Client: A tyrosine on a loop of this target meets side chains from two helices of my 65-residue minibinder. The target is a ricin-type beta-trefoil lectin domain protein from Streptomyces.

Target sequence: MKLFNKTTSTIATGAMALALGFTAFGPTQPASASWPLIWHLKSATTGKCLQWNGVGKNVTFANCQKKYSQYWAAEGTKVASLANQLGGWCLSAPTRSEKAPLGTTCDKATVITMNDKRLNHTTYMSAPGKYFKTVSGKPLCGKRTSNTKYMQWKLTP

Starting binder: MTIVEKLKAVKDPYERAITVYKMHKQLKKLLDLHQSKGGVLSPEQYKEVLKQAKDIDEFKKEEDN

This is the structural model for those sequences.
């Protein structure tokens, strides 16, 4: 290999593909609900799913579809949108009570507490001083509801 | 196969969403490692990682529309 070690660009490209693990996609995921933590956030009362609409835009209900804008992932204390590019887009509670949830960059998103993150389970979602809820068919963050079903979210595929 | 071709080969939309998420997380992890350890990627490798991230983002937009 005299002239140069110089199939280098080909080797480097191949090695990077292997190092990135792009050939390592598993054929099927286990049925386990505990990993990965990716789901629709479906209202227990309306059966509609939370949809990302952009940074600074309200998160809204839509008929559930297999779309990246309706898939979310648990990432530590944040809930990330799969519409996301590198740098992260997240679900956030609004600053004021009884307002719609917002899409934000994850560095600006509120911490969201979920009591259960497992696929096919029901959870409650809260931010400091606010509960994620359904009111009159719309998603809001604010005071807890007396009927807790309006604060329930089904974590579906 | 390109990264997009690999994504198109995953038929189930939920499994494909998981795959997209995993790829994106691996690319982000590699970029974070590069920044924290002072250039573990060559300039050519860095550009390739950014290109793959862009290709995934464009694939996601196409599928949603």
């Amino acid at each position: 290999m005299k002239l140069f070690n110089k199939t280098t660009s080909t080797i480097a490209t191949g090695a990077m593909a292997l190092a990135l693990g792009f050939t390592a996609f598993g054929p099927t995921q286990p049925a386990s609900a505990s990993w990965p933590l990716i789901w629709h956030l479906k209202s227990a009362t309306t059966g509609k799913c939370l949809q990302w609409n952009g940074v600074g835009k309200n998160v809204t209900f839509a008929n559930c579809q297999k779309k990246y804008s309706q898939y979310w992932a648990a990432e530590g204390t944040k809930v990330a949108s799969l519409a996301n590019q590198l740098g992260g887009w997240c679900l956030s509670a609004p600053t004021r009570s009884e307002k719609a949830p917002l899409g934000t960059t994850c560095d600006k998103a509120t911490v969201i507490t979920m009591n259960d993150k497992r696929l096919n389970h029901t959870t409650y979602m809260s931010a400091p001083g606010k509960y994620f809820k359904t009111v009159s068919g719309k998603p809001l963050c604010g005071k807890r509801t007396s009927n807790t079903k309006y604060m329930q979210w089904k974590l579906t595929p | 196969m390109t990264i997009v071709e690999k994504l198109k080969a995953v038929k189930d939309p939920y499994e494909r969403a998981i795959t997209v998420y995993k790829m994106h997380k691996q690319l982000k992890k590699l970029l974070d490692l590069h920044q924290s350890k002072g250039g573990v990627l060559s300039p050519e490798q860095y550009k390739e990682v950014l290109k793959q991230a862009k290709d995934i983002d464009e694939f996601k937009k196409e599928e949603d529309n």

Consultant: That is the target's Tyr68, which meets binder helices 2 and 3. All structures and outcomes here come from computation rather than experiment. Each variant is compared with the parent sequence, the best design so far. Substituted residues always belong to the binder, and the partners they touch to the target.

Client: In helix 3, Asp57 rests against Gln85, while Lys60 lies on Tyr68 and hydrogen-bonds to the backbone of Leu82 and Asn84. What about aspartate 57 to glutamine with lysine 60 to phenylalanine?

Consultant: Predicted affinity falls sharply. Phe60 touches Tyr68 and Gln85, Gln57 only grazes Asn84, and the binder's Lys28 and Ala53 leave Leu86. Phenylalanine cannot replace lysine's hydrogen bonds, which may explain the loss.

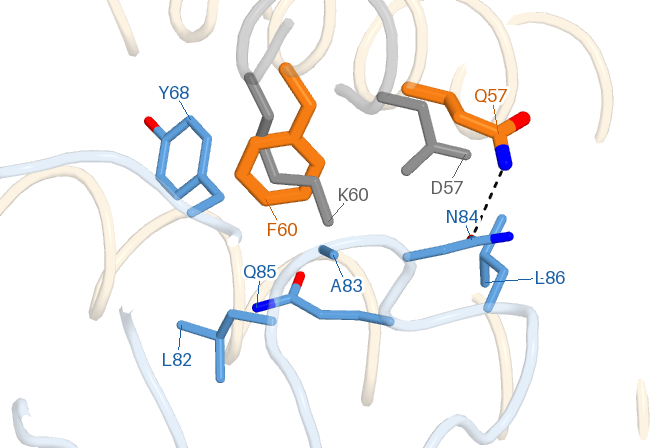
Lysine 60 to phenylalanine and aspartate 57 to glutamine, with old side chains gray, new ones orange, and target residues including Tyr68 and Gln85 blue. Only one of the repeated predictions is pictured each time, with dashes for its possible hydrogen bonds; some don't hold up in repeat predictions, and the text doesn't count them.

Client: And isoleucine 3 to leucine with tyrosine 14 to glutamate? Ile3, in helix 1, has no regular partner. Tyr14, in helix 2, hydrogen-bonds to Ile38's backbone and sits among Ile38, Tyr71, Leu119 and Pro157.

Consultant: The variant scores about level with the parent sequence. Glu14 keeps only glancing contacts, but the binder shifts and Leu3 reaches Leu20, perhaps compensating.

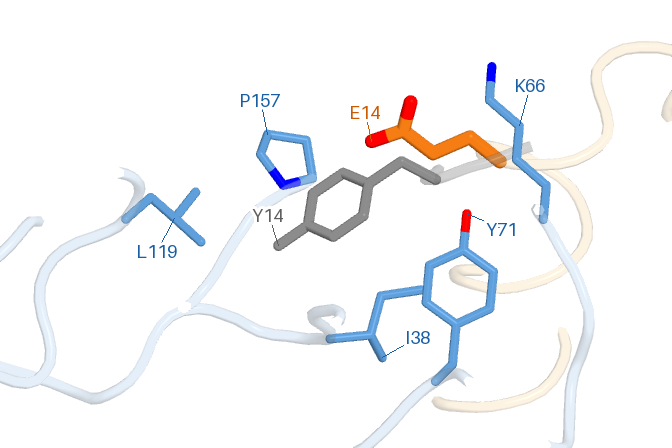
Tyrosine 14 to glutamate, beside target Ile38, Tyr71 and Pro157.

Client: Early in helix 2, Pro13 touches Lys66 and Arg16 brushes Tyr68. What follows from proline 13 to methionine and arginine 16 to methionine?

Consultant: By the model, it is far less likely to bind, and it cannot be placed reliably. Proline's rigid ring may help set the start of the helix, though either substitution could be responsible.

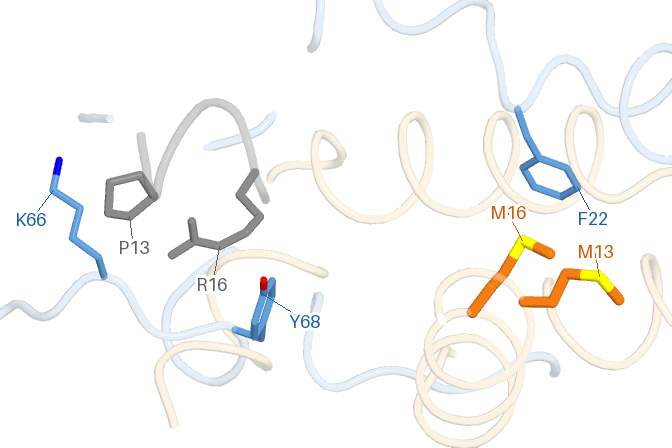
Proline 13 to methionine and arginine 16 to methionine, overlaid on the earlier pose near target Lys66 and Tyr68.

Client: Further along, Tyr21 contacts Ile38, Ala73 and Leu82 and hydrogen-bonds to Glu75, with which Lys25 forms a salt bridge. How about tyrosine 21 to histidine and lysine 25 to glutamine?

Consultant: Predicted affinity hardly moves. The salt bridge goes, but in a shifted pose His21 fits against Pro36, Ile38, Ala73 and Leu82. Another polar ring apparently serves here, even without the bonds to Glu75.

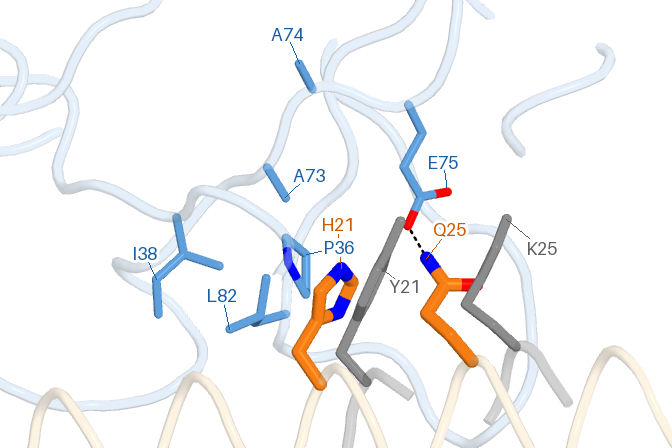
Tyrosine 21 to histidine and lysine 25 to glutamine, near target Ile38, Glu75 and Leu82.

Client: What of tyrosine 21 to phenylalanine with aspartate 64 to alanine? Asp64, ending helix 3, touches Lys67 and Tyr68 and hydrogen-bonds to the latter's backbone.

Consultant: This is expected to be a much weaker binder. The pose moves, Phe21 keeps the nonpolar partners but loses Glu75, and Ala64 holds nothing. Since histidine also gave up the Glu75 bond, losing Asp64 is the likelier cause.

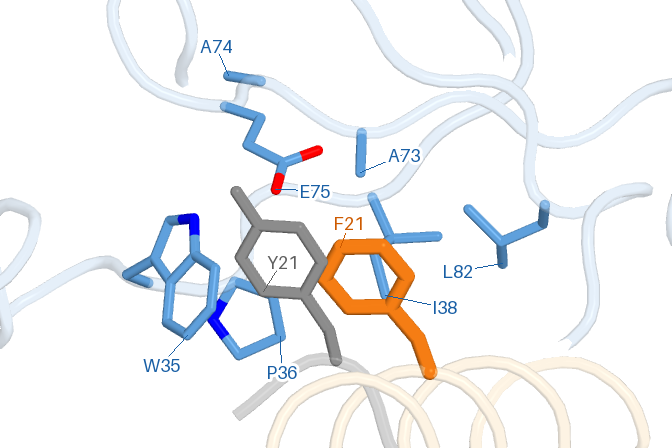
Tyrosine 21 to phenylalanine, among target Ile38, Ala73, Glu75 and Leu82.

Client: His24, in helix 2, lies against Gln85 and Leu86, and Asp57 against Gln85. What happens with histidine 24 to glutamine and aspartate 57 to tyrosine?

Consultant: Predicted affinity rises, and this becomes the parent sequence. As the binder resettles, Gln24 keeps Leu86 and hydrogen-bonds to Gln85's backbone, while Tyr57 covers Asn84 and Gln85. A flexible amide and a broad ring plausibly fit this loop better, but their effects cannot be separated.

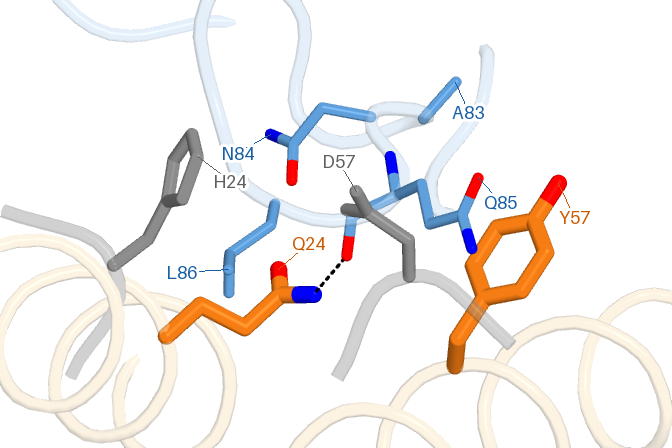
Histidine 24 to glutamine and aspartate 57 to tyrosine, by target Asn84, Gln85 and Leu86.

Client: Next, tyrosine 21 to glutamate with lysine 60 to phenylalanine? Tyr21 still bonds to Glu75, and Lys60 to the backbone of Leu82 and Asn84.

Consultant: It scores far below the parent sequence, with no dependable placement. Glutamate would bring negative charge to a largely nonpolar patch beside target Glu75, and Phe60 again cannot make lysine's bonds.

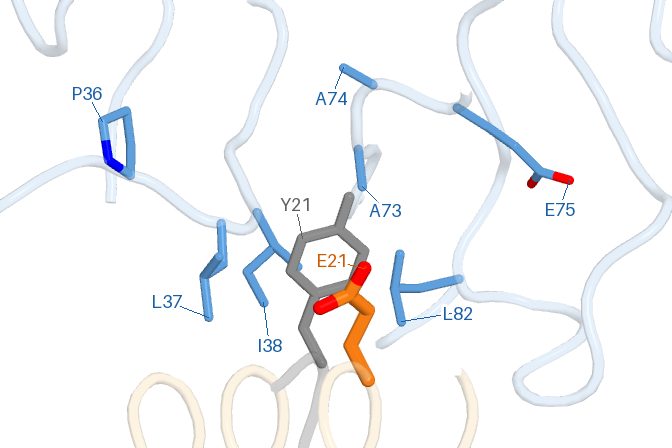
Tyrosine 21 to glutamate, near target Ile38, Glu75 and Leu82.

Client: Met23, in helix 2, now has no lasting contact, and Tyr57 covers Asn84 and Gln85. What about methionine 23 to isoleucine and tyrosine 57 to arginine?

Consultant: The model finds it about as likely to bind. With a shift, Ile23 meets Ala19 and Arg57 retains Gln85, suggesting that position 57 need not be aromatic.

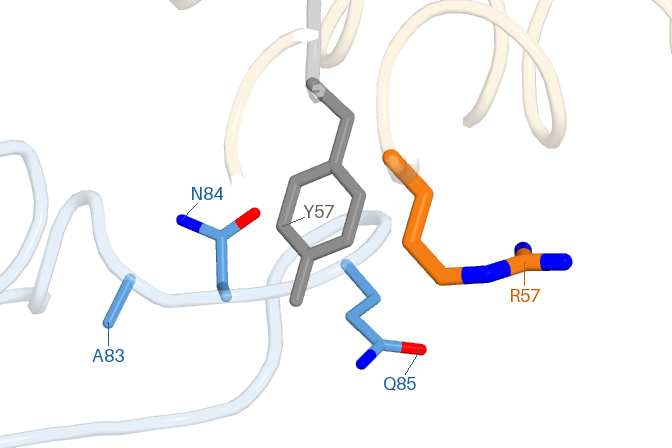
Tyrosine 57 to arginine, beside target Ala83, Asn84 and Gln85.

Client: And proline 13 to tyrosine with glutamine 24 to leucine? Pro13 touches Lys66, while Gln24 bonds to Gln85's backbone and touches Leu86.

Consultant: The pair is predicted to weaken binding greatly, and no trustworthy pose emerges. Leucine's side chain cannot hydrogen-bond, and proline's constraint is gone again, so both may contribute.

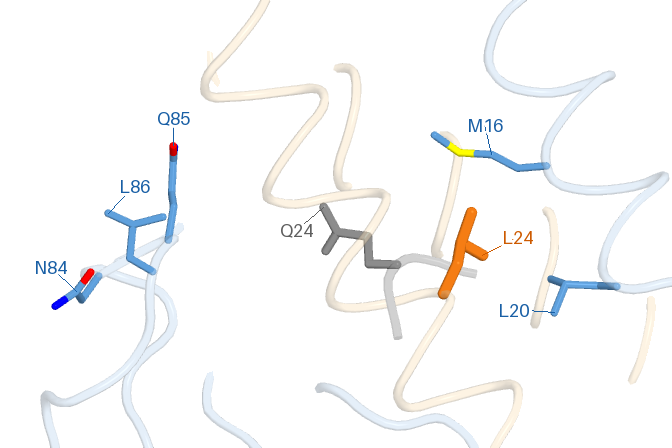
Glutamine 24 to leucine, near target Asn84, Gln85 and Leu86.

Client: Neither Thr19 in helix 2 nor Leu41 in the following loop holds the target. How do threonine 19 to valine and leucine 41 to phenylalanine fare?

Consultant: Expected binding stays much the same. Val19 remains free, Phe41 finds Ala15, and binder Asp64 adds a bond to Ser69's backbone. These additions seem to count for little.

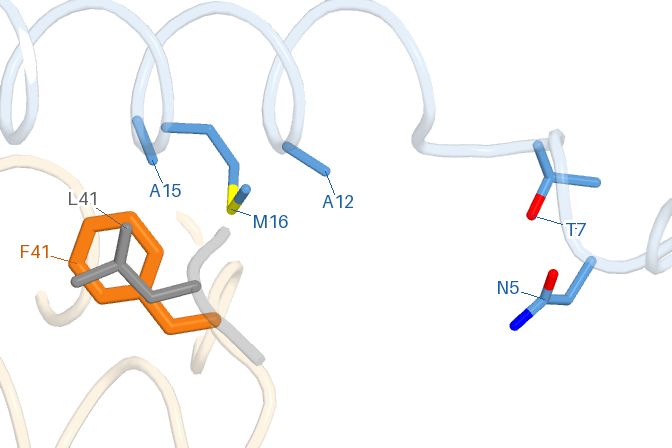
Leucine 41 to phenylalanine, by target Ala12, Ala15 and Met16.

Client: What about glutamate 15 to aspartate and leucine 30 to methionine, both in helix 2? Glu15 has no stable partner, and Leu30 skims Ala19.

Consultant: It scores roughly even with the parent sequence. Neither new side chain engages the target, which may be why, although a shift brings binder Met23 onto Phe22.

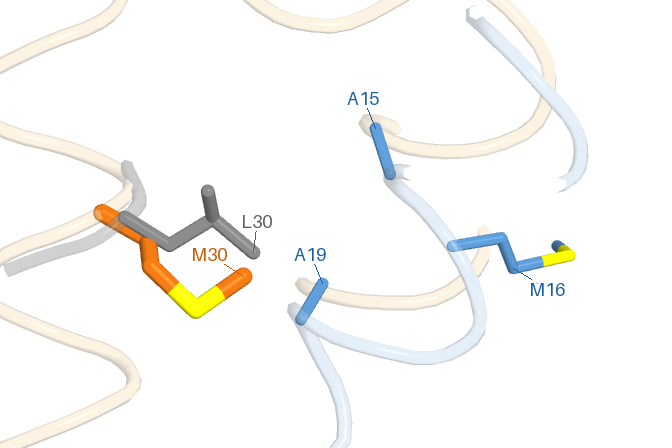
Leucine 30 to methionine, near target Ala15, Met16 and Ala19.

Client: Lys25 now only brushes Glu75, and Leu41 is unengaged. What comes of lysine 25 to arginine with leucine 41 to isoleucine?

Consultant: There is no real change in predicted affinity. The binder moves, but neither residue settles on the target, so both positions look peripheral.

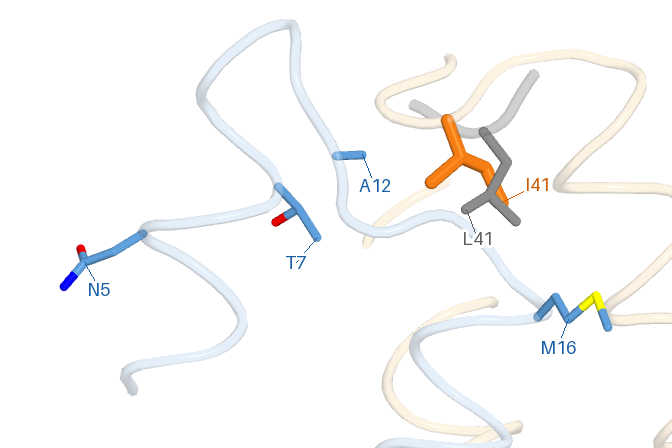
Leucine 41 to isoleucine, near target Ala12 and Met16.

Client: In helix 2, Lys22 grazes Trp35 and Met23 lacks a firm contact. How about lysine 22 to isoleucine and methionine 23 to tyrosine?

Consultant: That is expected to be a stronger binder, and both substitutions carry forward. In an adjusted pose, Ile22 nestles against Pro30, Trp35 and Pro36, and Tyr23 lies along Pro27, Thr28 and Gln29. The binder's Ile3 also reaches Pro27, and its Thr19 hydrogen-bonds to Gln29. Together, a branched hydrocarbon and a ring probably suit this proline-rich surface.

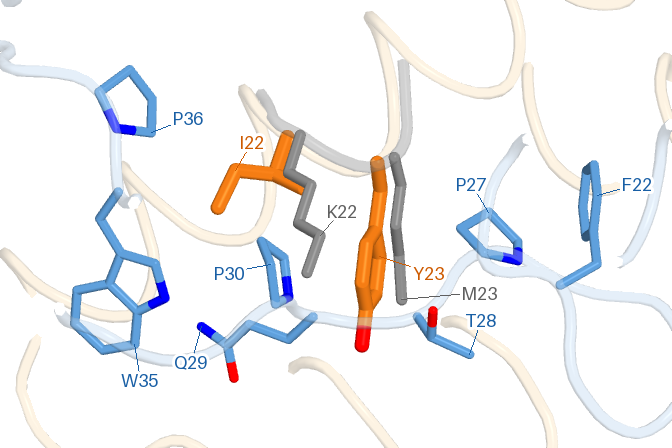
Lysine 22 to isoleucine and methionine 23 to tyrosine, beside target Pro27, Gln29, Pro30 and Trp35.

Client: In this parent sequence, Ala17 of helix 2 sits against Tyr68 and Tyr71, and Gln52 of helix 3 bonds to Phe25's backbone. What about alanine 17 to aspartate with glutamine 52 to alanine?

Consultant: Modelled affinity falls steeply. Asp17 hydrogen-bonds to Tyr68 but leaves Tyr71, Ala52 loses its partner, and the binder shifts, breaking the bond from its Thr19 to Gln29. Burying a charge between aromatic rings is probably costly, as may be losing Gln52's bond.

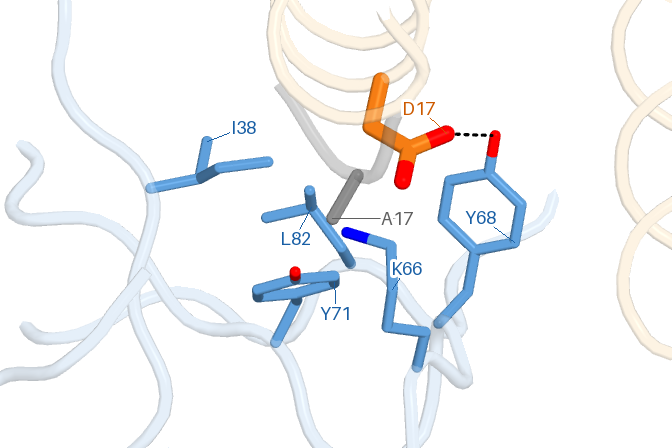
Alanine 17 to aspartate, by target Tyr68 and Tyr71.

Client: And tyrosine 14 to lysine with tyrosine 23 to serine? Tyr14 still occupies its site around Ile38, and Tyr23 spans Pro27 to Gln29.

Consultant: This one scores below the parent sequence. In a shifted pose, Lys14 keeps Ile38, Tyr71 and Pro157 but loses Leu119 and the backbone bond, while Ser23 reaches nothing. Since replacing Tyr14 was tolerated earlier, the missing ring at 23 may matter more.

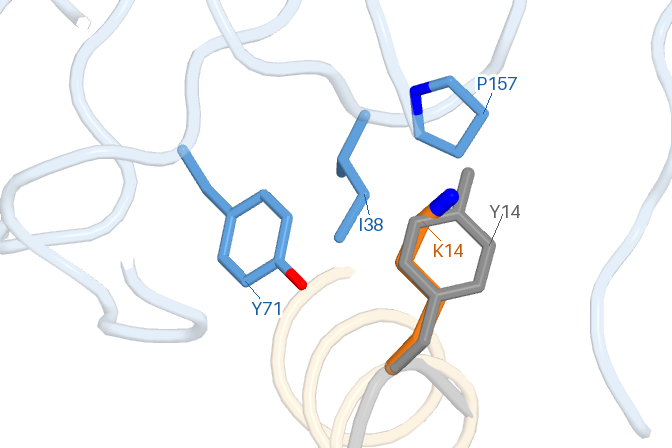
Tyrosine 14 to lysine, with the old binder overlaid on the new pose near target Ile38, Tyr71 and Pro157.

Client: What of tyrosine 21 to lysine and aspartate 64 to asparagine? Tyr21 fills the patch beside Glu75, and Asp64 bonds to the backbone of Tyr68 and Ser69.

Consultant: Binding becomes far less likely, by the model, and the binder's position is uncertain. Lysine may substitute poorly for a ring, and neutral asparagine may hold the backbone less well than aspartate.

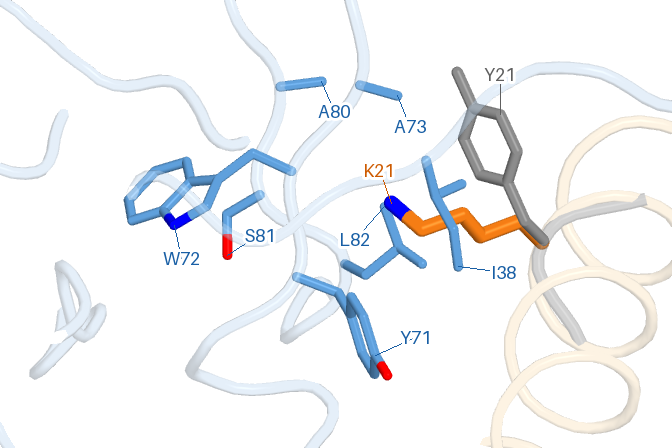
Tyrosine 21 to lysine, overlaid on the earlier pose near target Ile38, Ala73 and Leu82.

Client: How about tyrosine 21 to alanine, in that same patch, with glycine 38 to phenylalanine? The binder's Gly38 is a loop residue without a partner.

Consultant: They are predicted to weaken binding. Ala21 scarcely reaches Leu82 and Phe38 stays off the target, so lost ring packing is the likely cost, although replacing glycine could also strain the loop.

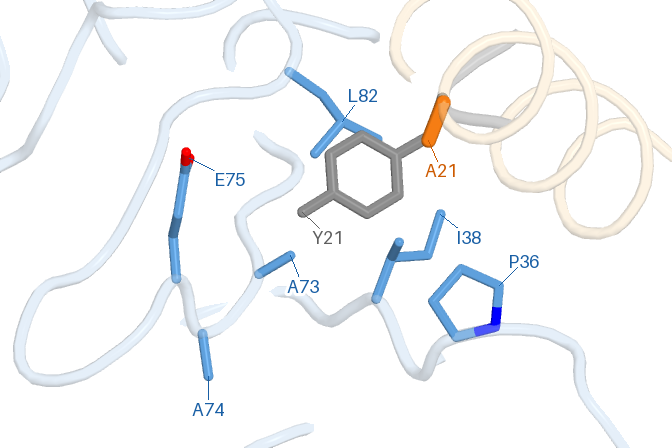
Tyrosine 21 to alanine, among target Pro36, Ile38, Glu75 and Leu82.

Client: And proline 13 to histidine with aspartate 64 to threonine? The old residues touch the target's loop from Lys66 to Ser69.

Consultant: The variant scores far below the parent sequence. With no credible pose, contacts cannot explain it, but every variant altering either position has fared similarly.

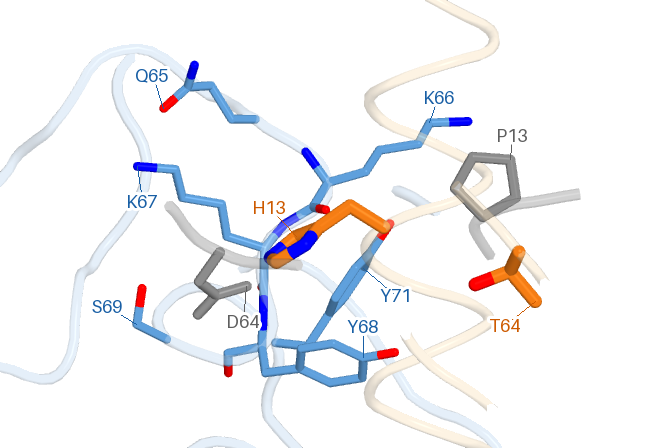
Proline 13 to histidine and aspartate 64 to threonine, overlaid on the earlier pose near target Lys66, Tyr68 and Ser69.

Client: Which design comes out best?

Consultant: The one combining lysine 22 to isoleucine, methionine 23 to tyrosine, histidine 24 to glutamine and aspartate 57 to tyrosine. It scores far above the start, with a confidently predicted interface.

Final binder: MTIVEKLKAVKDPYERAITVYIYQKQLKKLLDLHQSKGGVLSPEQYKEVLKQAKDIYEFKKEEDN

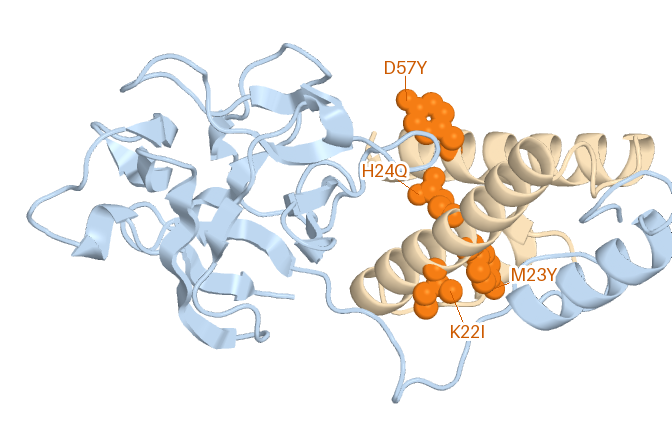
The whole final complex, with the target pale blue, the binder pale orange and side chains that differ from the start as orange spheres.

Client: So what does this target want from a binder?

Consultant: Substitutions came in pairs, so individual roles are inferred. Around the target's Tyr68, the predictions favor keeping the binder's rigid Pro13, small Ala17, and backbone-binding Lys60 and Asp64. Binder position 21 prefers a ring, tyrosine or histidine, against Ile38, Ala73 and Leu82.

They also favor a branched nonpolar residue at 22 with an aromatic one at 23, covering the target's stretch from Pro27 to Pro36. For the target's Asn84 to Leu86 loop, they favor a hydrogen-bonding amide at 24 with a large side chain at 57. Binder positions 25 and 41 appear tolerant.

The things to avoid, by the model, are charge at 17 or 21, tiny side chains at 21 or 23, replacing Pro13, and giving up the bonds that positions 24, 52, 60 and 64 make to the target's backbone.